# Pairing a minibinder with a β-strand of dTDP-4-dehydrorhamnose 3,5-epimerase

An exposed β-strand poses a mixed chemical problem. Its backbone offers hydrogen bonds to a partner strand, while the surrounding side chains can place oily surface right beside charges of both signs. A 63-residue minibinder faced such a site on dTDP-4-dehydrorhamnose 3,5-epimerase. No experiments stand behind these structures or binding outcomes; all are predictions.

Target sequence: MPFEFENLGMGIILIKPKVFPDKRGFFLEVFKSEDFTKMRIPNVIQTNMSFSRKGVVRGLHYQRTPKEQGKIIFVPKGRILDVAVDVRKSSPTFGKYVKAELNEENHYMLWIPPGFAHGFQALEDSIVIYFITHNEYSPPHERCISYSYIDWPIKEVIISDKDLQCPSLEKAEVFD

Starting binder: MIIVEVYVVVYRDKKTGRLVEAKIITYEEEKNGKTELRAKIIERDLETGTVRTREKFLREKKN

Modelled complex:
């Protein structure tokens, strides 16, 4: 009932909630274990939130084995360009990526399985909710690739020093 | 066909005022011994459900 799931390739799923508008605004379901499990999206174990000003880039992040993570990305406020880069070295799509605009108007969410480096650019001031699967945040297992792998639409990028220092895909510790 | 990039965006069609979802799949294809970069563009009108698909050549890859 409440979700349309579209496979975008590489195991990435675009999740489209049904929206129920009325005079007060709207209602939608964001996560529903029964529906998501049928699509092989496991239950959420940690939920994070960020706020990013227009132009901010966060990424491109992942956690290495054995603490790999899946993520569902939801934008209750604002607009982002969300990106998932295949960092599985043996994958036929290694280094290829999906990008999707997620925003408060379309309510789209993106399922990103383990094996992908994730990041986004805020196209407006944005709140992003991260529903984390598989493993919780584990700082010793954090890895990244350079944000510059992606040609971001806002060229004046605002980015943390930590994210600026991420290696190129060719030099990064990735998945096998 | 090897997928290189998938891009999803929703925009408002200026002629109809309705929301359209565009899915743009960029892929490599072997043709006459050469690798071409091509795009498949799938547009879905979110109110009517009408789908339009087109393809375009982007460039030849040197290999």
């Amino acid at each position: 009932m409440p979700f349309e799931f579209e496979n975008l390739g590489m195991g990435i799923i675009l999740i489209k909630p049904k929206v129920f508008p009325d005079k007060r605004g709207f209602f939608l379901e964001v996560f529903k274990s029964e529906d998501f499990t049928k699509m092989r999206i496991p239950n959420v174990i940690q939920t994070n939130m960020s706020f990013s000003r227009k132009g901010v880039v966060r990424g491109l992040h992942y956690q290495r084995t054995p603490k790999e993570q899946g993520k569902i990305i939801f934008v209750p406020k604002g607009r982002i360009l969300d990106v998932a880069v295949d960092v599985r070295k043996s994958s036929p799509t290694f280094g290829k990526y999906v990008k999707a605009e997620l925003n408060e108007e379309n309510h789209y969410m993106l399922w990103i399985p383990p094996g992908f480096a994730h990041g986004f650019q805020a196209l407006e001031d944005s709140i992003v909710i991260y529903f984390i699967t598989h493993n919780e945040y584990s700082p010793p297992h954090e890895r990244c690739i350079s944000y510059s792998y992606i040609d971001w639409p806002i060229k004046e990028v605002i980015i943390s020093d930590k994210d600026l220092q991420c290696p190129s895909l060719e030099k990064a510790e990735v998945f096998d | 066909m090897i997928i290189v990039e998938v891009y999803v965006v929703v925009y408002r069609d200026k002629k109809t005022g309705r929301l359209v979802e565009a899915k743009i799949i960029t892929y490599e294809e072997e043709k006459n011994g050469k690798t071409e970069l091509r795009a498949k563009i799938i547009e879905r009108d979110l109110e009517t459900g009408t789908v339009r698909t087109r393809e375009k050549f982007l460039r030849e890859k040197k290999n």

In the starting model, the binder's first strand ran along the target, with Val4, Val6 and Val8 hydrogen-bonding backbone to backbone with target Tyr97, Lys99 and Glu101. Binder Glu5, Glu21, Lys23 and Arg44 formed salt bridges with target Lys99, Lys16, Glu6 and Glu4, respectively. Each variant was built on, and compared with, the working design, the best one up to that point. All swaps were in the binder.

## 1. Lys23Ile/Lys31Arg

When introduced into the binder, Lys23Ile/Lys31Arg improved predicted binding. On the second strand, Ile23 gave up the lysine's salt bridge to target Glu6, but still lay against that residue and also met target Leu8. Binder Val6 gained contact with Leu8 too, and binder Val8 with target Tyr108. Position 31 had no steady contact in either form. Added nonpolar contact may have outweighed the lost ion pair, although neither swap was tested alone. Both were carried forward.

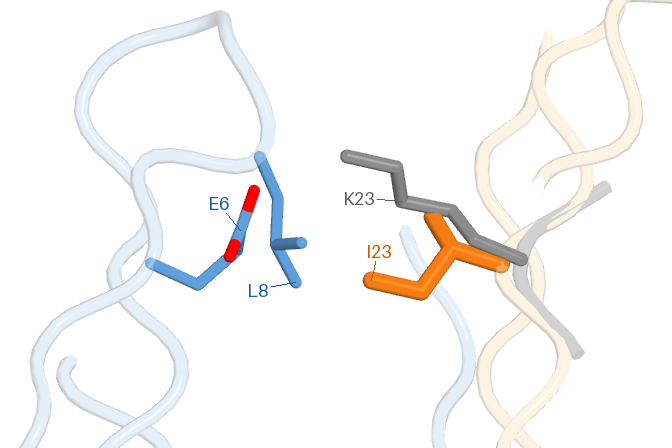
Lys23Ile beside target Glu6 and Leu8, with the old side chain gray, the new one orange and target residues blue. Only one of the repeated predictions is pictured each time, with dashes for its possible hydrogen bonds; the discussion ignores those that don't recur across predictions.

## 2. Tyr7Trp/Glu21Asp

Tyr7Trp/Glu21Asp was predicted to underperform the working design badly, and the binder could not be placed reliably. Its Tyr7 had rested against target Leu81 and Lys99, while its Glu21 had paired with target Lys16 and hydrogen-bonded to Tyr108. A larger ring might fit poorly, or a shorter acid might fall short of its partners.

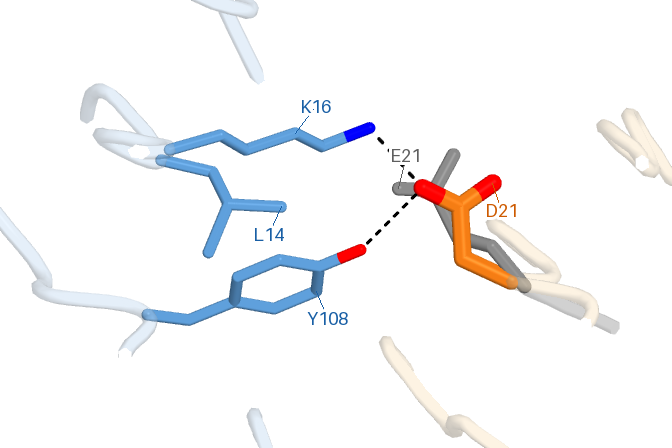
Glu21Asp with target Leu14, Lys16 and Tyr108.

## 3. Leu46Pro

With Leu46Pro, the binder was predicted to bind far less tightly, and no dependable complex emerged. Leu46 sat in a loop and only grazed target Tyr108, too little contact to explain the loss. Proline restricts the backbone and lacks an amide hydrogen, so it may have distorted the loop.

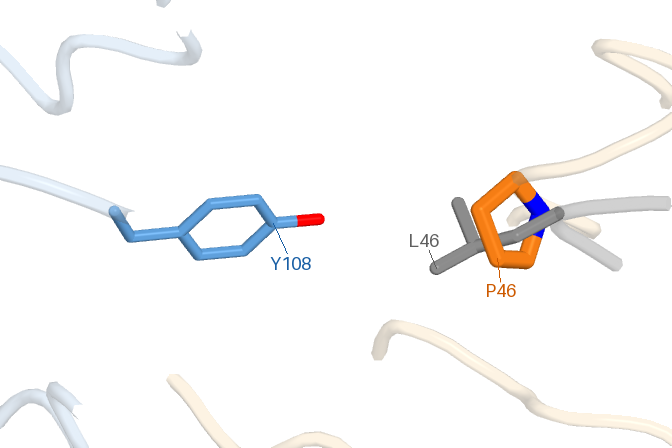
Leu46Pro near target Tyr108.

## 4. Tyr7Lys/Val10Tyr

The computed outcome of Tyr7Lys/Val10Tyr was a large loss of binding, with the binder's position left uncertain. The first swap replaced a ring lying against target Lys99 with a like charge. The second enlarged a side chain already in contact with target Tyr108. Repulsion and crowding were both plausible causes.

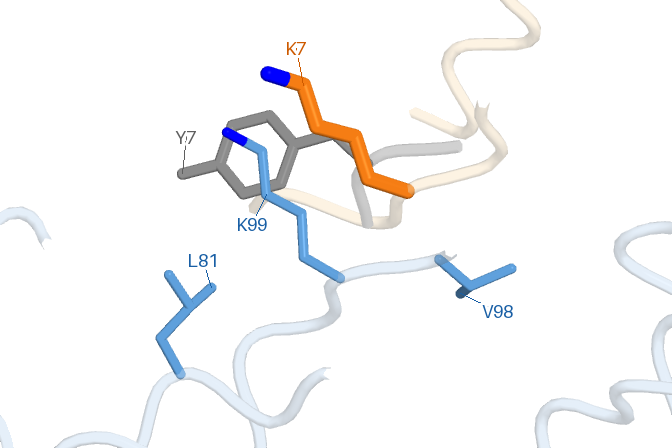
Tyr7Lys with target Leu81, Val98 and Lys99, the variant overlaid on the earlier design's pose.

## 5. Val6Ala

The predicted binding outlook for Val6Ala was strongly negative, and modelling gave no trustworthy arrangement. Binder Val6 had nestled against target Leu8 and Val98 while its backbone bonded to Tyr97 and Lys99. Alanine can make the same backbone bonds, so the loss probably reflected its smaller nonpolar surface and weaker preference for β-strands.

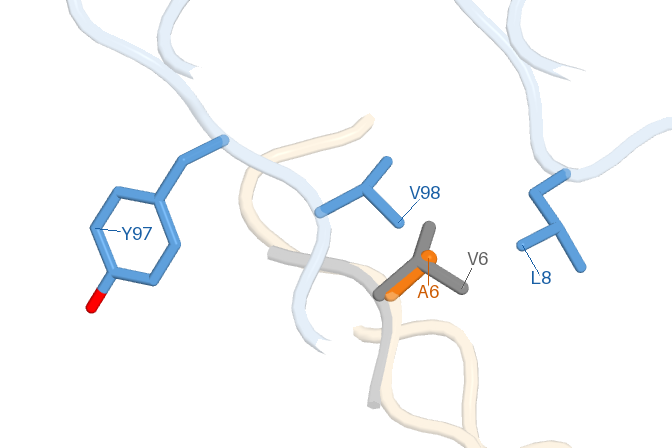
Val6Ala with target Leu8, Tyr97 and Val98.

## 6. Glu21Leu/Arg44Asn

The modelled effect of Glu21Leu/Arg44Asn on binding was severely detrimental, leaving no credible docking. Binder Glu21 had paired with target Lys16, and Arg44, on the third strand, with target Glu4. Neutral replacements could sustain neither salt bridge, and leucine could not hydrogen-bond to target Tyr108 through its side chain. Either swap might have been responsible.

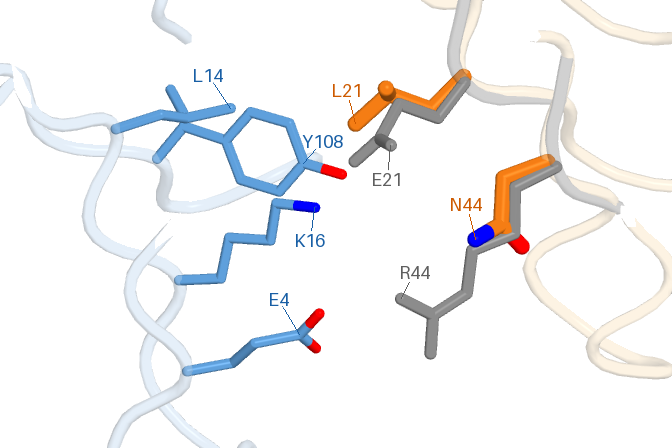
Glu21Leu/Arg44Asn with target Glu4, Leu14, Lys16 and Tyr108, the variant overlaid on the earlier design's pose.

## 7. Val9Tyr

Introducing Val9Tyr improved predicted binding. Both the old and new side chains on the first strand only brushed target Glu101. Elsewhere, binder Lys61 came near target Lys96, a like-charge approach that would not be expected to help. The contacts did not explain the gain. Tyr9 joined the working design.

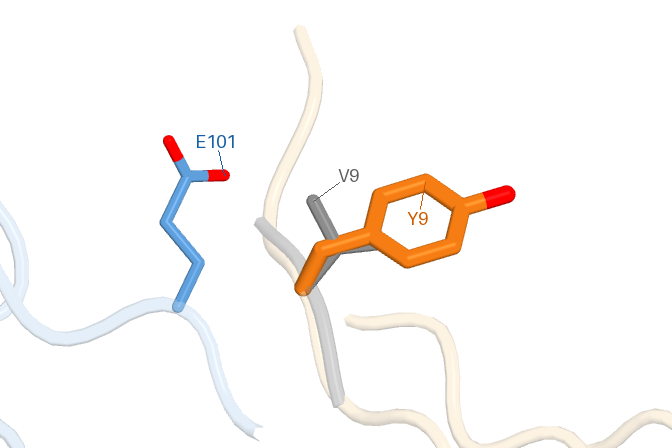
Val9Tyr beside target Glu101.

## 8. Arg44Val

Arg44Val fell far behind the working design in predicted binding. The salt bridge to target Glu4 disappeared, and the binder adopted a different pose, with Val44 against target Lys77 and Ile127. This suggested that the positive charge had helped hold the original orientation, despite lying near target Lys16.

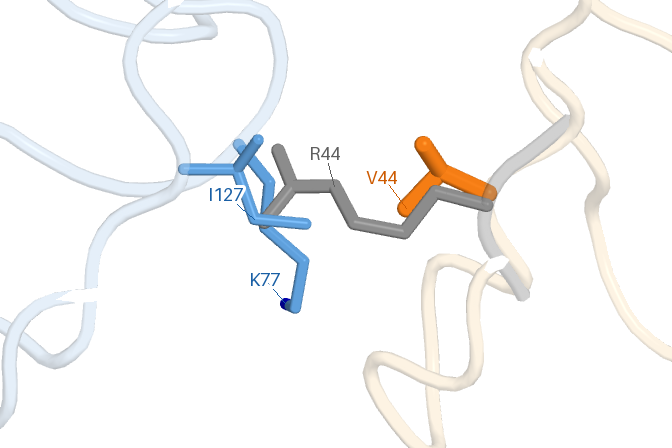
Arg44Val with target Lys77 and Ile127, the old binder overlaid on the new pose.

## 9. Val4Trp

With Val4Trp, modelled binding was much weaker. Binder Trp4 kept the backbone hydrogen bond to target Tyr97 and added contact with Lys96, while binder Lys61 no longer sat near that lysine. These changes looked harmless and did not account for the result. The bulky indole may have suited the strand pairing less well than compact valine.

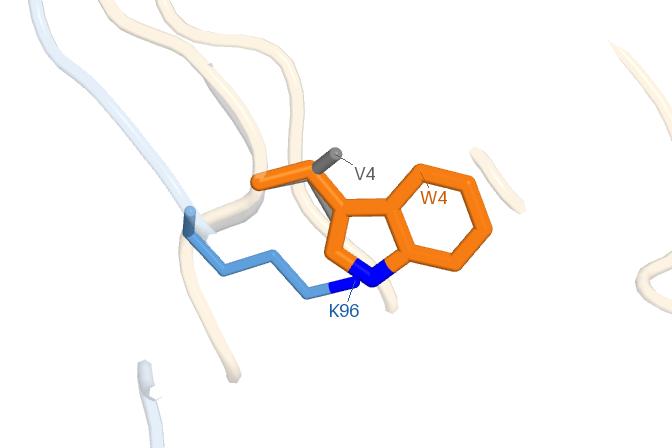
Val4Trp beside target Lys96.

## 10. Arg44Lys

The predicted outcome of Arg44Lys was no real change in binding. Lysine preserved the salt bridge to target Glu4 without the close approach to Lys16, and binder Tyr7 gained a hydrogen bond to target Glu101. Set beside the valine result, this implied that either long, positive side chain could serve. The working design kept Arg44.

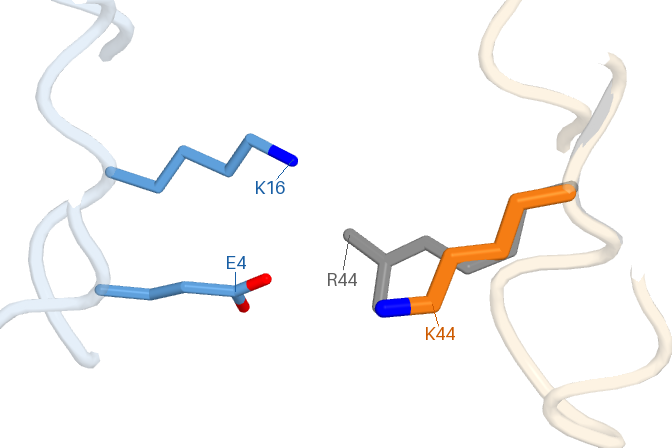
Arg44Lys with target Glu4 and Lys16.

## 11. Val4Asp/Tyr7Gln

For Val4Asp/Tyr7Gln, the computed binding outlook was very poor, and the binder found no well-defined position. Aspartate, a poor strand former, replaced a valine whose backbone bonded to target Tyr97. Glutamine removed the ring that had covered target Leu81 and Lys99. Either could have loosened the paired strand.

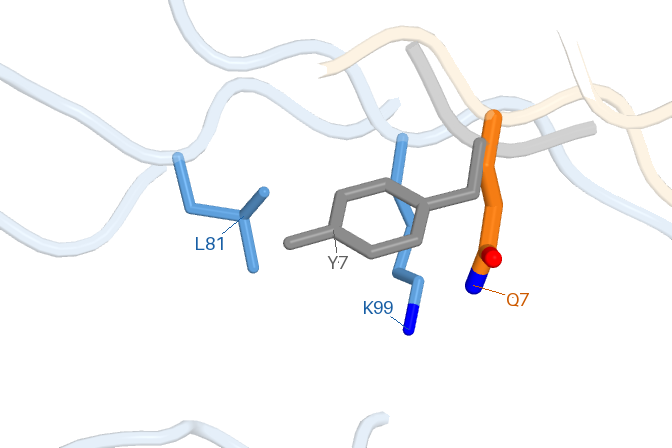
Tyr7Gln with target Leu81 and Lys99, the variant overlaid on the earlier design's pose.

## 12. Arg52Lys

The effect of Arg52Lys on predicted binding was essentially neutral. Neither side chain at this fourth-strand position made lasting contact with the target, and the charge was conserved, which probably explained the indifference. The swap was not kept.

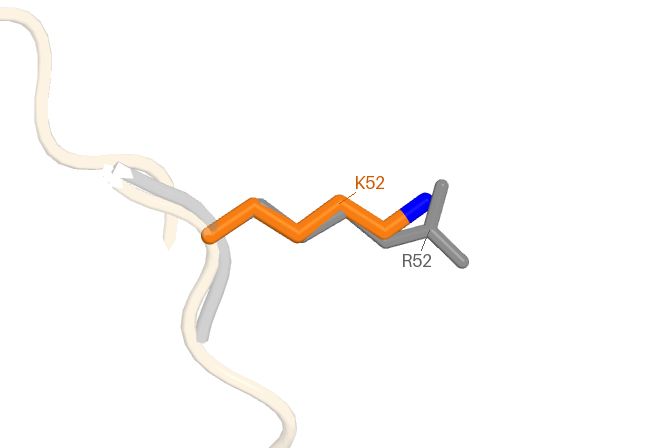
Arg52Lys, with no target residue close enough to be drawn.

## 13. Ile3Phe/Val10Ile/Glu21Leu/Ile23Phe

Introducing Ile3Phe/Val10Ile/Glu21Leu/Ile23Phe sharply impaired predicted binding and left the complex unresolved. Binder Ile3 had lightly touched target Leu8, Gly9, Met10, Thr93 and Lys96, Val10 had met target Tyr108, and Ile23 had met target Leu8. All three grew larger, while leucine at 21 again removed the partner of target Lys16. Crowding or lost polar bonds could have outweighed the added hydrophobic surface.

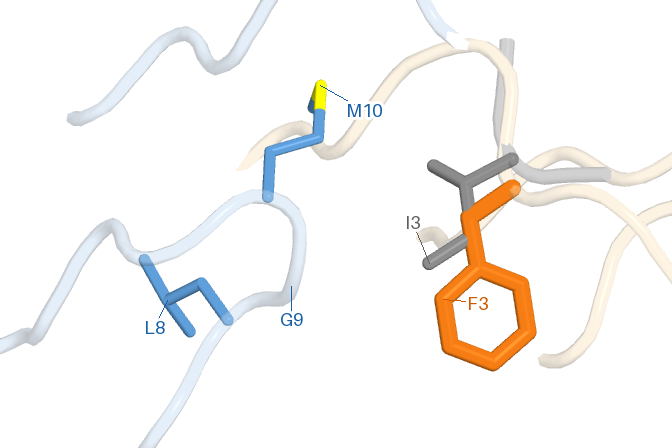
Ile3Phe with target Leu8, Gly9 and Met10, the variant overlaid on the earlier design's pose.

## 14. Ile2His/Glu5Lys/Tyr7Phe/Glu21Pro

Ile2His/Glu5Lys/Tyr7Phe/Glu21Pro greatly underperformed the working design in the prediction, with no convincing placement. Binder Glu5 had hydrogen-bonded to target Tyr97 and paired with Lys99, so lysine there invited repulsion. Proline at 21 removed another acid and could have disrupted the second strand. The milder changes, at Ile2 near target Pro92 and Thr93 and the loss of binder Tyr7's hydroxyl, could not be judged separately.

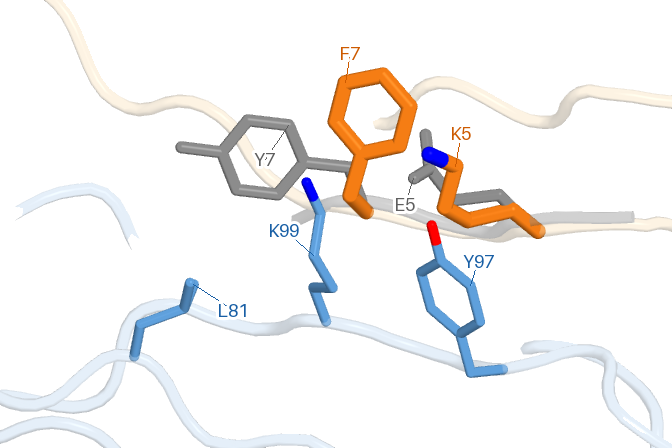
Glu5Lys and Tyr7Phe with target Leu81, Tyr97 and Lys99, the variant overlaid on the earlier design's pose.

## 15. Val6Asp

With Val6Asp, the binder was expected to bind far less tightly, and its location on the target was unclear. In the original arrangement, the carboxylate would face nonpolar target Leu8 and Val98, where shedding water is costly. Together with the alanine result, this pointed to a need for a hydrophobic, strand-favoring side chain.

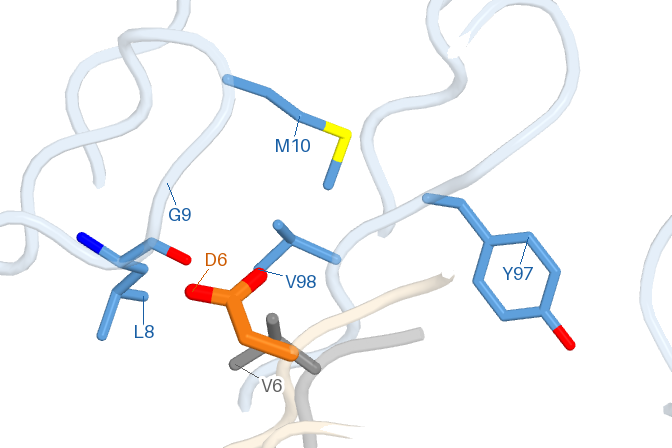
Val6Asp with target Leu8, Gly9, Met10, Tyr97 and Val98, the variant overlaid on the earlier design's pose.

## 16. Leu19Arg/Ala22Val/Arg44Lys/Glu60Ile

The computed outcome of Leu19Arg/Ala22Val/Arg44Lys/Glu60Ile was a gain in binding. Binder Arg19 just reached target Glu105 and Asn106, where leucine had made no steady contact. Lys44 kept the bridge to target Glu4 and stayed near Lys16, and binder Tyr7 again hydrogen-bonded to target Glu101. Val22 and Ile60 made no lasting target contact, but their β-branched side chains may have steadied the binder's strands. Arg44Lys alone had been neutral, hinting that the other swaps mattered, though none was isolated. All four were carried forward.

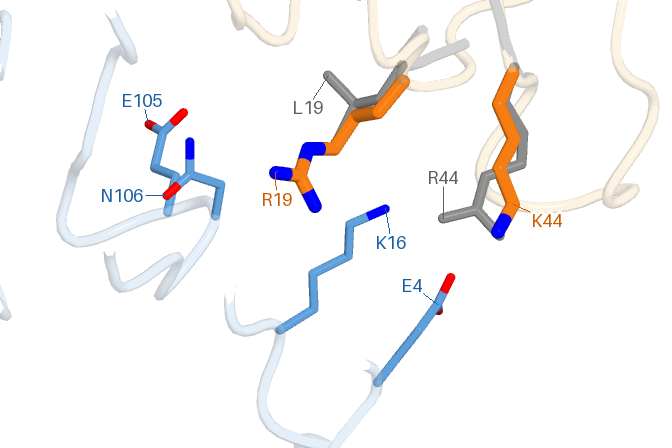
Arg44Lys and Leu19Arg with target Glu4, Lys16, Glu105 and Asn106.

## 17. Tyr11Lys/Arg19Lys/Thr26Ile/Thr53Ile

The predicted outlook for Tyr11Lys/Arg19Lys/Thr26Ile/Thr53Ile was heavily negative, and the pose shifted. Binder Lys19 lost the arginine's faint contact with target Glu105 and Asn106. The other three positions had no steady target contact before or after. So small a contact change did not explain the loss, which may have arisen within the binder's own sheet.

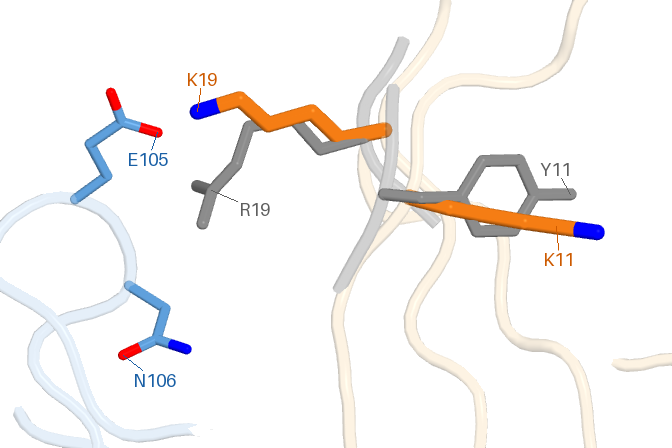
Arg19Lys and Tyr11Lys, with target Glu105 and Asn106.

## 18. Tyr7Trp/Val8Leu/Ile23Asn/Leu46Val

The modelled effect of Tyr7Trp/Val8Leu/Ile23Asn/Leu46Val on binding was strongly unfavorable. Binder Trp7 stayed against target Lys99 but lost the hydrogen bond to Glu101. Leucine at binder position 8 kept its backbone bonds and its contacts with target Ala100 and Tyr108, while exchanging target Leu8 for Leu14. Binder Asn23, like isoleucine in the working design, only skimmed target Glu6 and Leu8. Binder Val46 lost a slight touch on target Tyr108, and binder Tyr9 no longer rested on target Glu101. Several small losses may have added up, even with the backbone bonds retained.

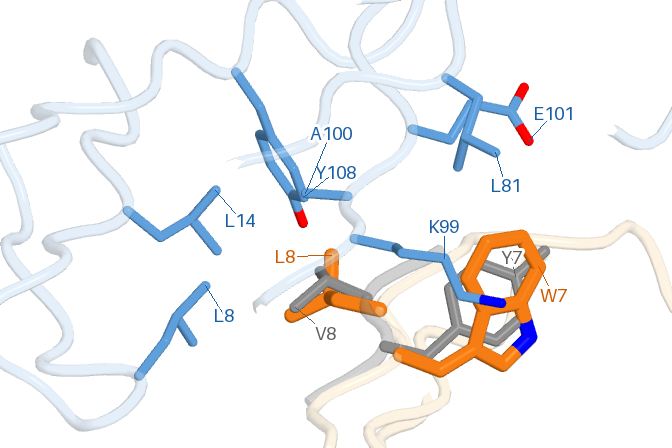
Val8Leu and Tyr7Trp with target Leu8, Leu14, Leu81, Lys99, Ala100, Glu101 and Tyr108.

## The best design

Variant 16 was the best overall, carrying Val9Tyr, Leu19Arg, Ala22Val, Lys23Ile, Lys31Arg, Arg44Lys and Glu60Ile. Its predicted binding was far better than that of the starting design, and its interface was modelled with confidence.

Final binder: MIIVEVYVYVYRDKKTGRRVEVIIITYEEERNGKTELRAKIIEKDLETGTVRTREKFLRIKKN

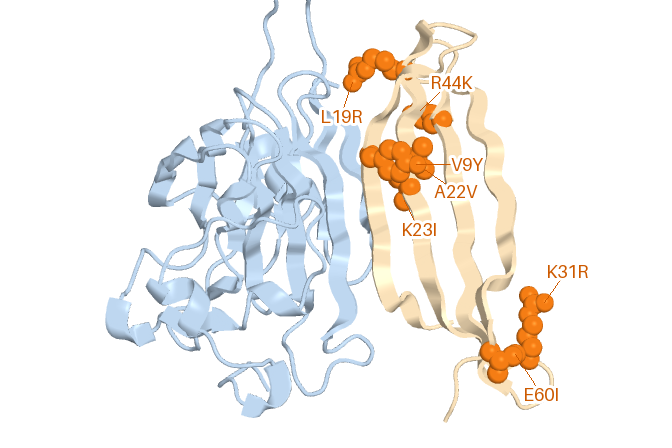
The final complex, with the target pale blue, the binder pale orange and side chains that differ from the start shown as orange spheres.

## What this target wants

The predictions favored a binder strand paired with target Tyr97 through Glu101, carrying compact, β-branched hydrophobic residues at positions 4, 6 and 8. Evidence was clearest for Val6, against target Leu8 and Val98, where both alanine and aspartate were costly. Valine also beat tryptophan at position 4. Binder Val8 and Val10 covered target Tyr108, and tyrosine beat valine at binder position 9 for reasons that remained unclear.

Around that strand, the models favored complementary charges. Binder position 44 did well with lysine or arginine facing target Glu4. Binder Glu5 paired with target Lys99, Glu21 with target Lys16 and Tyr108, and Tyr7 offered a ring to target Lys99 and a hydrogen bond to Glu101. Every variant that altered Glu5, Tyr7 or Glu21 fared much worse, though always alongside other swaps. Not every salt bridge was needed, since the one to target Glu6 was lost in an improved variant with isoleucine at binder position 23.

The predictions argued against shrinking or charging binder position 6, adding great bulk at 4, removing the positive charge at 44, and placing proline in the loop at 46.